Shaping a minibinder against a protein-glutamate methylesterase

The target is a protein-glutamate methylesterase from Gammaproteobacteria, possibly a single domain of the enzyme. Its sequence is: MRRAVKAVVMGASWGGLNAFSTILAGLPARFPAAVLLVQHQHASADNRLAWLLSRYSTLPVRAPEDKEEILPGHVYVAPPGYHMLVNEDDTVALSTYRPVHFSRPSIDELFFSAGHAYGAALVGVLLTGANDDGSDGLDYIRRRGGHTLVQSPQSSEAPVMPEAAIIKGAAREVLDLERIGPYLADYLVGL

The binder is a 64-residue miniprotein that starts as: MDKPIEIKIDDAKIRVYAPDNGYFVDINDGKYVWLFTFDKDSFEDMSEVIKKAIKKYKKYKEEQ

Co-folded model of the target and the binder:
Amino acid sequence: MRRAVKAVVMGASWGGLNAFSTILAGLPARFPAAVLLVQHQHASADNRLAWLLSRYSTLPVRAPEDKEEILPGHVYVAPPGYHMLVNEDDTVALSTYRPVHFSRPSIDELFFSAGHAYGAALVGVLLTGANDDGSDGLDYIRRRGGHTLVQSPQSSEAPVMPEAAIIKGAAREVLDLERIGPYLADYLVGL
Amino acid sequence: MDKPIEIKIDDAKIRVYAPDNGYFVDINDGKYVWLFTFDKDSFEDMSEVIKKAIKKYKKYKEEQ
């Protein structure tokens, strides 16, 4: 079944590099939605994750600038040291709102802002990770009418993040890692 | 993605990925995931990359 989806948002921590690269490799070149993702990383990390992931993606992958337009068929990677938020006008906001610096982007911040902006036109994907960031945001996406996927704990290098979302009832679908890319392709494009 | 080299230092897990044009290192200390990247031309082998990544990690952890 194809759906009118504006964006896919994804989050991961431990094991996320493999998870993102696997999913991006499975997306078709004419993907109709924007993709935005958060990999937990310390604020002092090099801003080269987009470059790394571009090796595995048929879609252009960028670390966006503040106020950059969110375009279908593009992948936006949160830079270290900033929250990456979705504005209602289809632009990115990069923020350090909290005066006390956390050492990573937050998955919940991306998911809350995207859920607010896109409602039922959003797919949320929560992946492997060692803490529970993202589970509240994924549940919010579900309550806004969005579709929600969680990587199976069995296929996760670190199952705490997917387990937290499953226990909370935030997951509409639970999928092994290798199934998520094809699922998104079918859900949005009908492949 | 190619299979990383994995090692354990104290309570942290370190993985090193060596794509054609550089090294990527993630360090999981149970609280944070620390991602470091190194250009291919900066280092000649993986042992030097690991030492540099551990040094960066310890420096930043001390600054908290």

The site on the target combines loops bearing Trp14, His40 to His42 and Ser44 to Asn47 with helices bearing Leu17, Arg48, Trp51, Leu52 and Arg55. Every structure described here is computed, and so is every verdict on whether binding improves, declines or holds. Each variant mutates the working design, the best binder so far. At first this is the starting sequence, which cannot be placed on the target with confidence.

The first variant changes arginine 15 to glutamine, phenylalanine 24 to methionine and aspartate 26 to isoleucine, in the binder's second and third strands. None has an established partner. The variant comes out about level in the prediction and is set aside, its placement still uncertain.

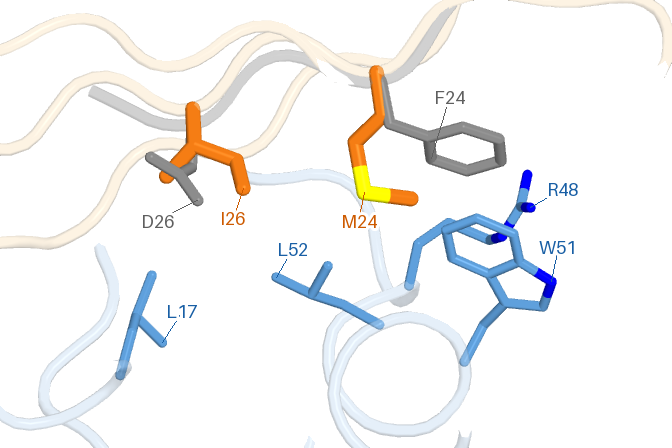
Phenylalanine 24 to methionine and aspartate 26 to isoleucine, with the old binder laid onto the new pose, old side chains gray, new ones orange, and target Leu17, Arg48, Trp51 and Leu52 blue. Each close-up shows one of several predicted models, with close polar atoms joined by dashes; some don't hold up in repeat predictions, and the text doesn't count them.

Lysine 13 to tyrosine in the second strand comes with tyrosine 32 to isoleucine in a loop and leucine 35 to valine in the fourth strand. Predicted binding is essentially unchanged. There is still no dependable interface to interpret, and the starting sequence stays.

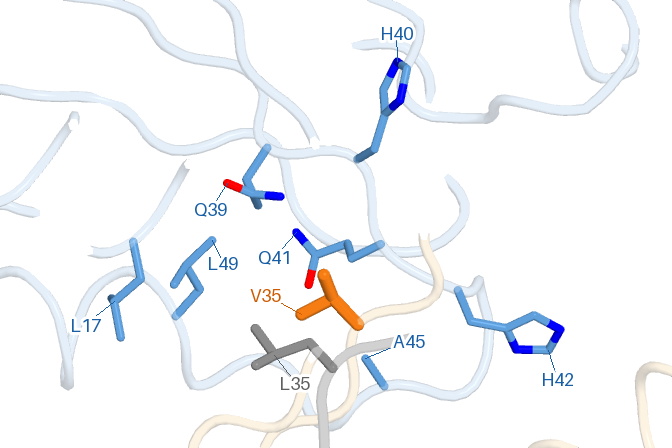
Leucine 35 to valine, with target Leu17, Gln39, Gln41 and His42.

Phenylalanine 24 to methionine returns alongside valine 33 to arginine in the fourth strand. This variant is a poorer predicted binder. Neither it nor the working design has a reliable position on the target, so contacts cannot say why.

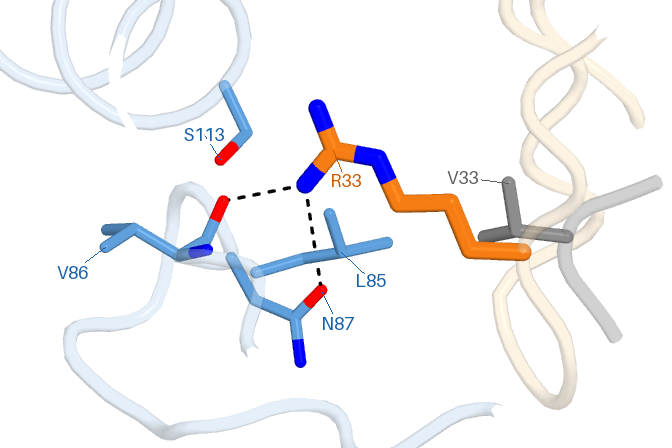
Valine 33 to arginine, with the old binder laid onto the new pose, near target Leu85, Val86, Asn87 and Ser113.

Two loop mutations, asparagine 21 to valine and tyrosine 32 to tryptophan, join tryptophan 34 to glycine in the fourth strand, again at residues without known partners. The variant comes out ahead in the prediction and becomes the working design. It has a defined interface: binder Val21 nestles against target Trp51, Leu52 and Arg55, binder Trp32 rests on target His42, and binder Gly34 skims target His40 to His42. Valine plausibly suits the nonpolar helical patch, and removing a bulky ring at 34 may let the strand approach, though the contributions cannot be separated.

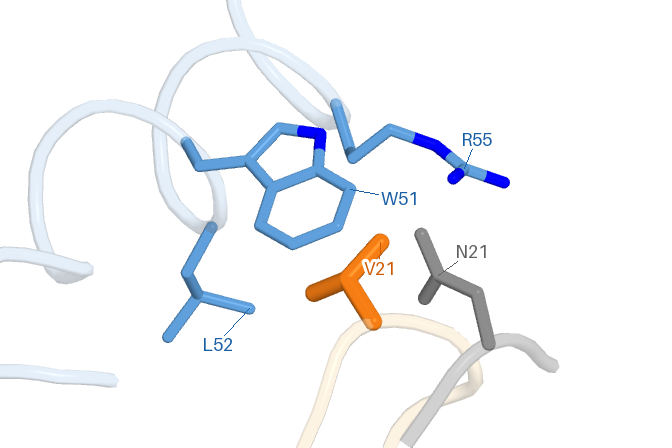
Asparagine 21 to valine, with target Trp51, Leu52 and Arg55.

Leucine 35 to phenylalanine and phenylalanine 38 to alanine both alter the fourth strand. Binder Leu35 lies against target Leu17 and Gln41 and pairs its backbone with that of His42, while binder Phe38 grazes target Asp46 and Arg48. The variant falls behind in the prediction and loses its defined placement. A ring may crowd position 35, or alanine at 38 may leave the strand poorly supported.

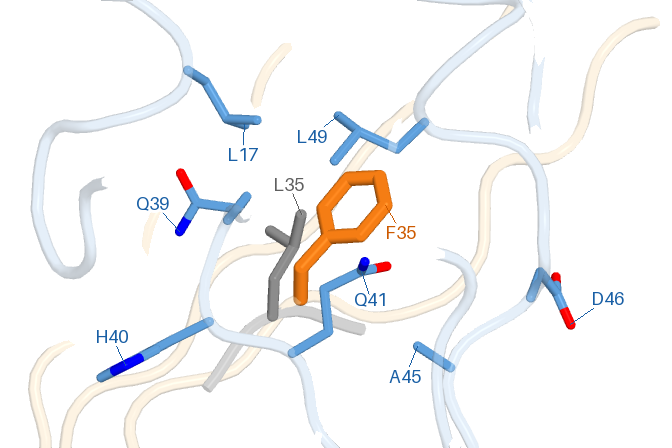
Leucine 35 to phenylalanine, with target Leu17, Gln39, Gln41 and Leu49.

Tyrosine 60 to threonine shortens a residue of the binder's helix that only brushes target His42. The two designs are about even in the prediction, and tyrosine stays. The threonine hydrogen-bonds to target His42, while binder Asp39 loses its packing and salt bridge with target Arg48. Gain and loss may cancel.

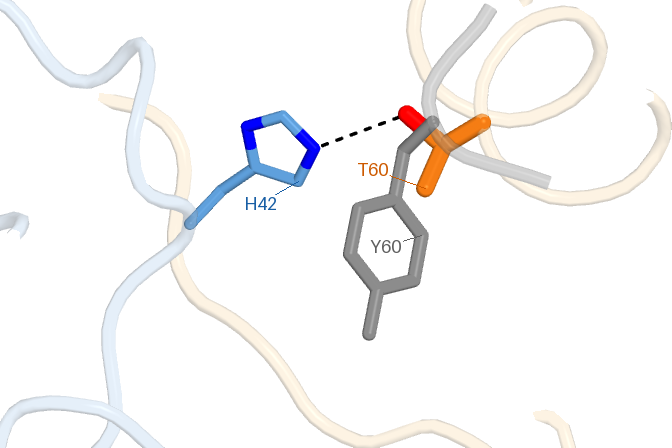
Tyrosine 60 to threonine, beside target His42.

The next variant changes methionine 1 to lysine, proline 19 to methionine and phenylalanine 36 to glutamine. In the binder's loops, Met1 covers target Leu17, Leu52 and Tyr56, and Pro19 also meets target Leu52. In its fourth strand, Phe36 leans on target His42. The result is a poorer predicted binder that cannot be reliably placed. Putting polar groups where nonpolar ones were packed is a likely cost, though no single mutation can be blamed.

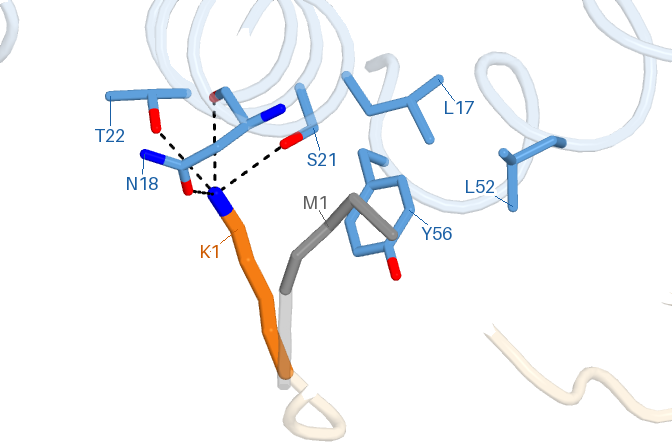
Methionine 1 to lysine, with target Leu17, Ser21, Leu52 and Tyr56.

Valine 33 to alanine trims a fourth-strand side chain that sits against target Ser13 and Trp14. This is a better predicted binder, and the mutation is kept. Alanine still touches target Trp14, and binder Met1, Leu35 and Thr37 gain contact with target Ser21, Gln39 and Ala45, respectively. The smaller side chain probably lets the whole binder settle closer.

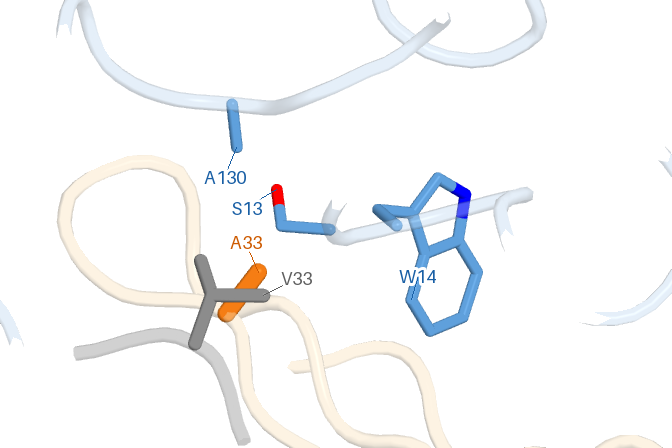
Valine 33 to alanine, with target Ser13, Trp14 and Ala130.

Arginine 15 to asparagine is paired with aspartate 39 to glutamate. Binder Arg15 lies on target Trp14 and forms a salt bridge with Glu157. Binder Asp39, in a loop, makes a backbone hydrogen bond to target Asp46 and both packs and pairs its charge with Arg48. The variant comes out ahead in the prediction, and both mutations carry forward. Binder Asn15 keeps only the tryptophan contact, Glu39 repeats the aspartate's interactions, and Lys56 loses a hydrogen bond to target Ser44. These contacts do not explain the gain.

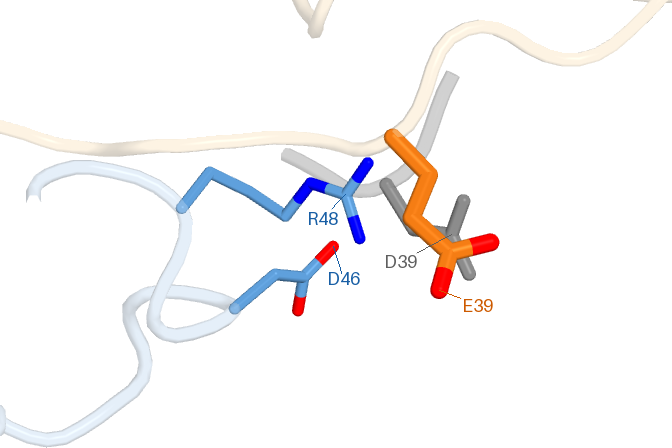
Aspartate 39 to glutamate, with target Asp46 and Arg48.

Aspartate 2 to asparagine affects a loop residue with no steady partner, while phenylalanine 24 to threonine replaces a third-strand ring resting on target Arg48 and Leu52. The variant is a far poorer predicted binder, with no dependable placement. Loss of the ring is the likelier cause, since threonine offers much less nonpolar surface.

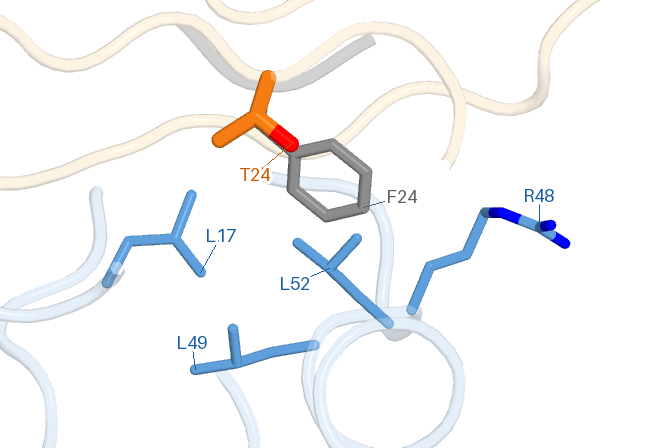
Phenylalanine 24 to threonine, with target Leu17, Arg48, Leu49 and Leu52.

Aspartate 26 to serine, alanine 33 to methionine and tyrosine 60 to aspartate come together. Binder Asp26 and Ala33 touch target Trp14, and binder Tyr60 now lies against target His42 and hydrogen-bonds to the backbone of Phe102. The variant comes out far behind in the prediction, and its position becomes uncertain. Crowding at 33 would agree with the earlier benefit of alanine, but the other mutations may share the blame.

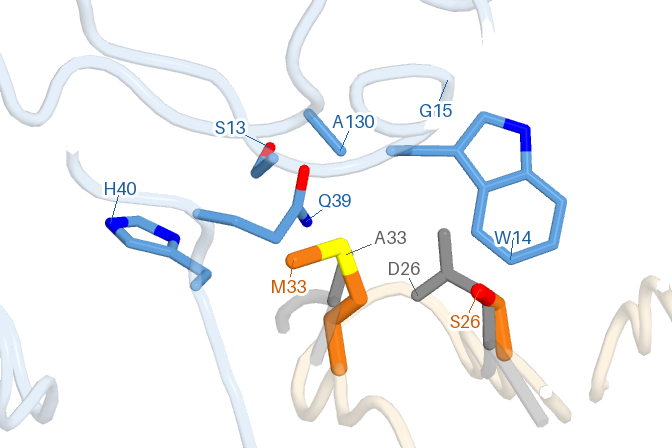
Alanine 33 to methionine and aspartate 26 to serine, with target Ser13, Trp14, Gly15 and His40.

Tryptophan 32 to histidine and glycine 34 to leucine redistribute bulk near the start of the fourth strand. Binder Trp32 rests on target His42, while binder Gly34 hardly reaches target His40. This variant is a far better predicted binder and becomes the working design. Binder His32 has no steady partner, but Leu34 fits against target His40, Gln41 and His42. Leucine may fill space that glycine leaves empty and the original tryptophan overfills, and it favors a strand more than glycine does. The change at 32 may also contribute.

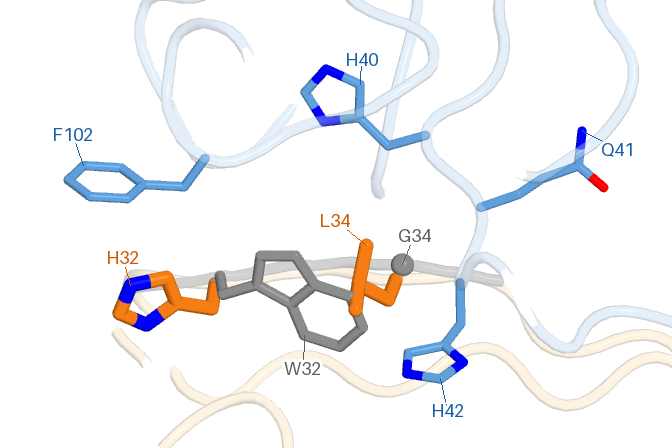
Glycine 34 to leucine and tryptophan 32 to histidine, with target His40, Gln41, His42 and Phe102.

Isoleucine 14 to valine alters a second-strand residue that grazes target Trp14, and glycine 22 to asparagine a loop residue without steady contact. The pair comes out far behind in the prediction. Binder Asn22 hydrogen-bonds to target Arg48 and, with several neighbors, gains contact with Trp51. However, binder Val21 loses its hold on both, and binder Asp20 loses its salt bridge to target Arg55. Glycine may permit a loop shape that seats the valine.

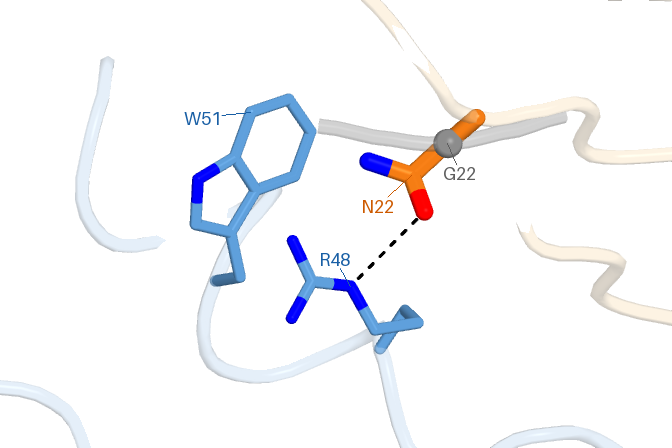
Glycine 22 to asparagine, with target Arg48 and Trp51.

Aspartate 20 to glutamate lengthens the loop residue that pairs with target Arg55. The variant is neither a better nor a poorer predicted binder, so aspartate remains. Glutamate makes no steady contact, which suggests that this salt bridge contributes little.

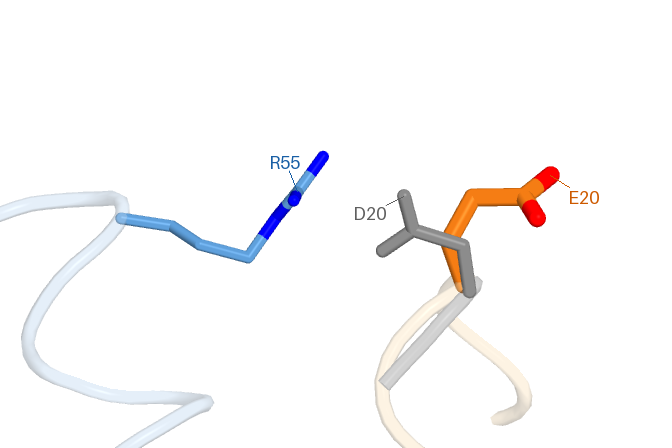
Aspartate 20 to glutamate, beside target Arg55.

Isoleucine 14 to leucine and aspartate 20 to asparagine revisit the light contact with target Trp14 and the bridge to Arg55. This is a poorer predicted binder. Both new residues merely brush those partners. Binder Phe24 and Asp26 gain contacts with target Leu17 and Gly15, but binder Thr37 loses its packing on target Arg48 and its hydrogen bonds to the backbone of Asn47 and Arg48. Since the bridge appears dispensable, the disturbed threonine is the more plausible explanation.

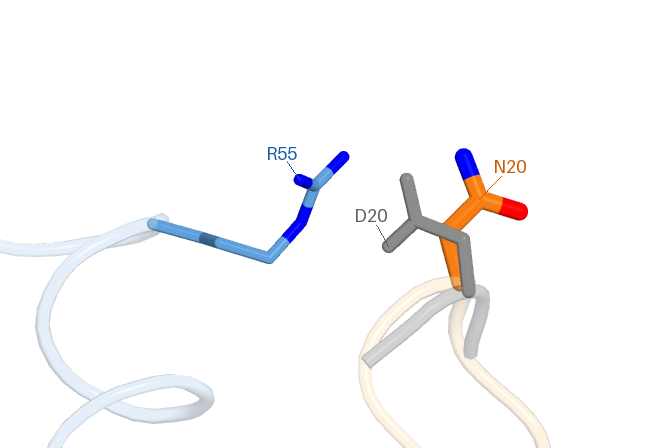
Aspartate 20 to asparagine, beside target Arg55.

Asparagine 28 to aspartate changes a third-strand residue lying on target Trp14, and lysine 31 to glutamate a loop residue skimming target Ala130 and Asn131. The variant falls far behind in the prediction. Those contacts persist, although binder Thr37 loses its hydrogen bond to the backbone of target Arg48. The added negative charge may be unwelcome near the target's tryptophan and Glu157, but contacts alone hardly explain so large a drop.

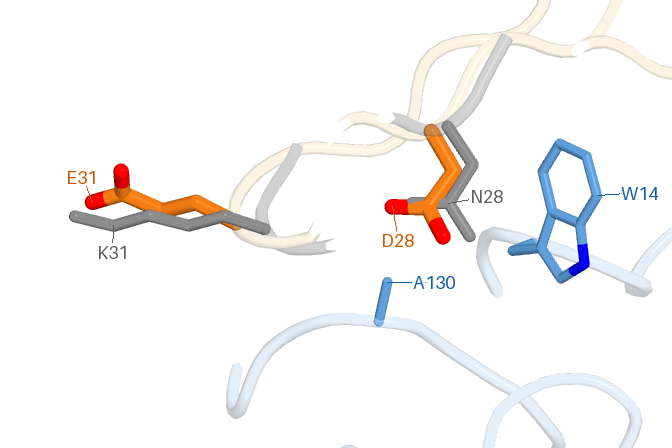
Asparagine 28 to aspartate and lysine 31 to glutamate, with target Trp14 and Ala130.

Phenylalanine 38 to methionine replaces a fourth-strand residue in only glancing contact with target Asp46 and Arg48. It yields a far poorer predicted binder. Methionine touches the target just as lightly, yet the interface shifts. Despite new contacts with target Asn131, Asp46 and His42, binder Thr37 loses its interactions with target Ala45 and Asn47, and binder Met1 leaves target Ser21. The ring probably supports the binder's own structure and so positions its neighbors.

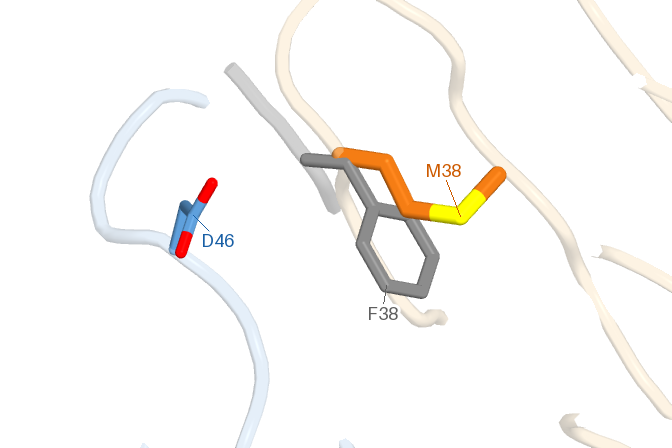
Phenylalanine 38 to methionine, beside target Asp46.

Glycine 22 to asparagine is combined with aspartate 26 to glutamate and isoleucine 27 to valine. The glycine has no steady partner, while in the binder's third strand Asp26 rests on target Trp14 and Ile27 grazes it. The variant comes out far behind in the prediction. Binder Glu26 additionally reaches target Leu17 and the backbone of Gly15, and binder Asn22 meets target Arg48 and Trp51. Binder Val21, however, loses its hydrogen bond to target Arg48 and its contact with Leu52. Both variants with asparagine at 22 unsettle this valine, suggesting a shared cause, though neither isolates it.

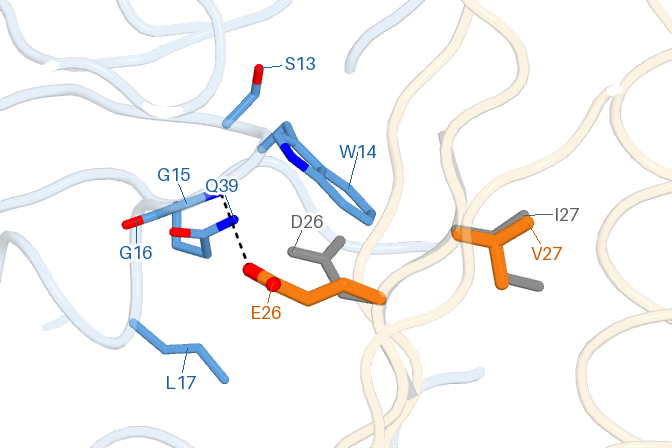
Aspartate 26 to glutamate and isoleucine 27 to valine, with target Trp14, Gly15 and Leu17.

The best design overall carries Asn15, Val21, His32, Ala33, Leu34 and Glu39, and is a far better predicted binder than the start. Its sequence is: MDKPIEIKIDDAKINVYAPDVGYFVDINDGKHALLFTFEKDSFEDMSEVIKKAIKKYKKYKEEQ

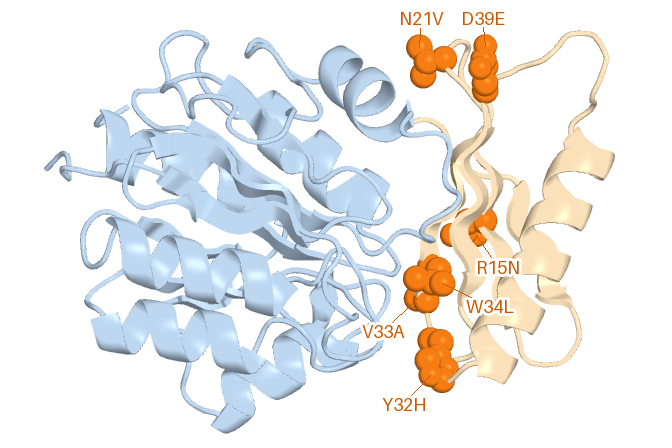
The final complex, with the target pale blue, the binder pale orange and the side chains that differ from the start as orange spheres.

Against this target, the predictions favor a binder strand that hydrogen-bonds along the target backbone, with binder Leu35 pairing with target His40 and His42, and binder Thr37 with target Asp46 to Arg48. That strand does best with a small residue at 33 beside target Trp14, an aliphatic one such as leucine at 34, and phenylalanine at 38, apparently as internal support. Binder Phe36 and Tyr60 meet target His42, and binder Glu39 lies against target Arg48.

The predictions also favor nonpolar cover for the target's helical patch around Leu52, supplied by binder Met1, Pro19, Val21 and Phe24, with glycine retained at 22. The salt bridge to target Arg55 appears optional. The changes to avoid, mostly inferred from combined mutations, are bulk at 33, polar replacements at 1, 24 and 36, added negative charge at 28 and 31, and new contacts gained at the expense of binder Val21 or Thr37.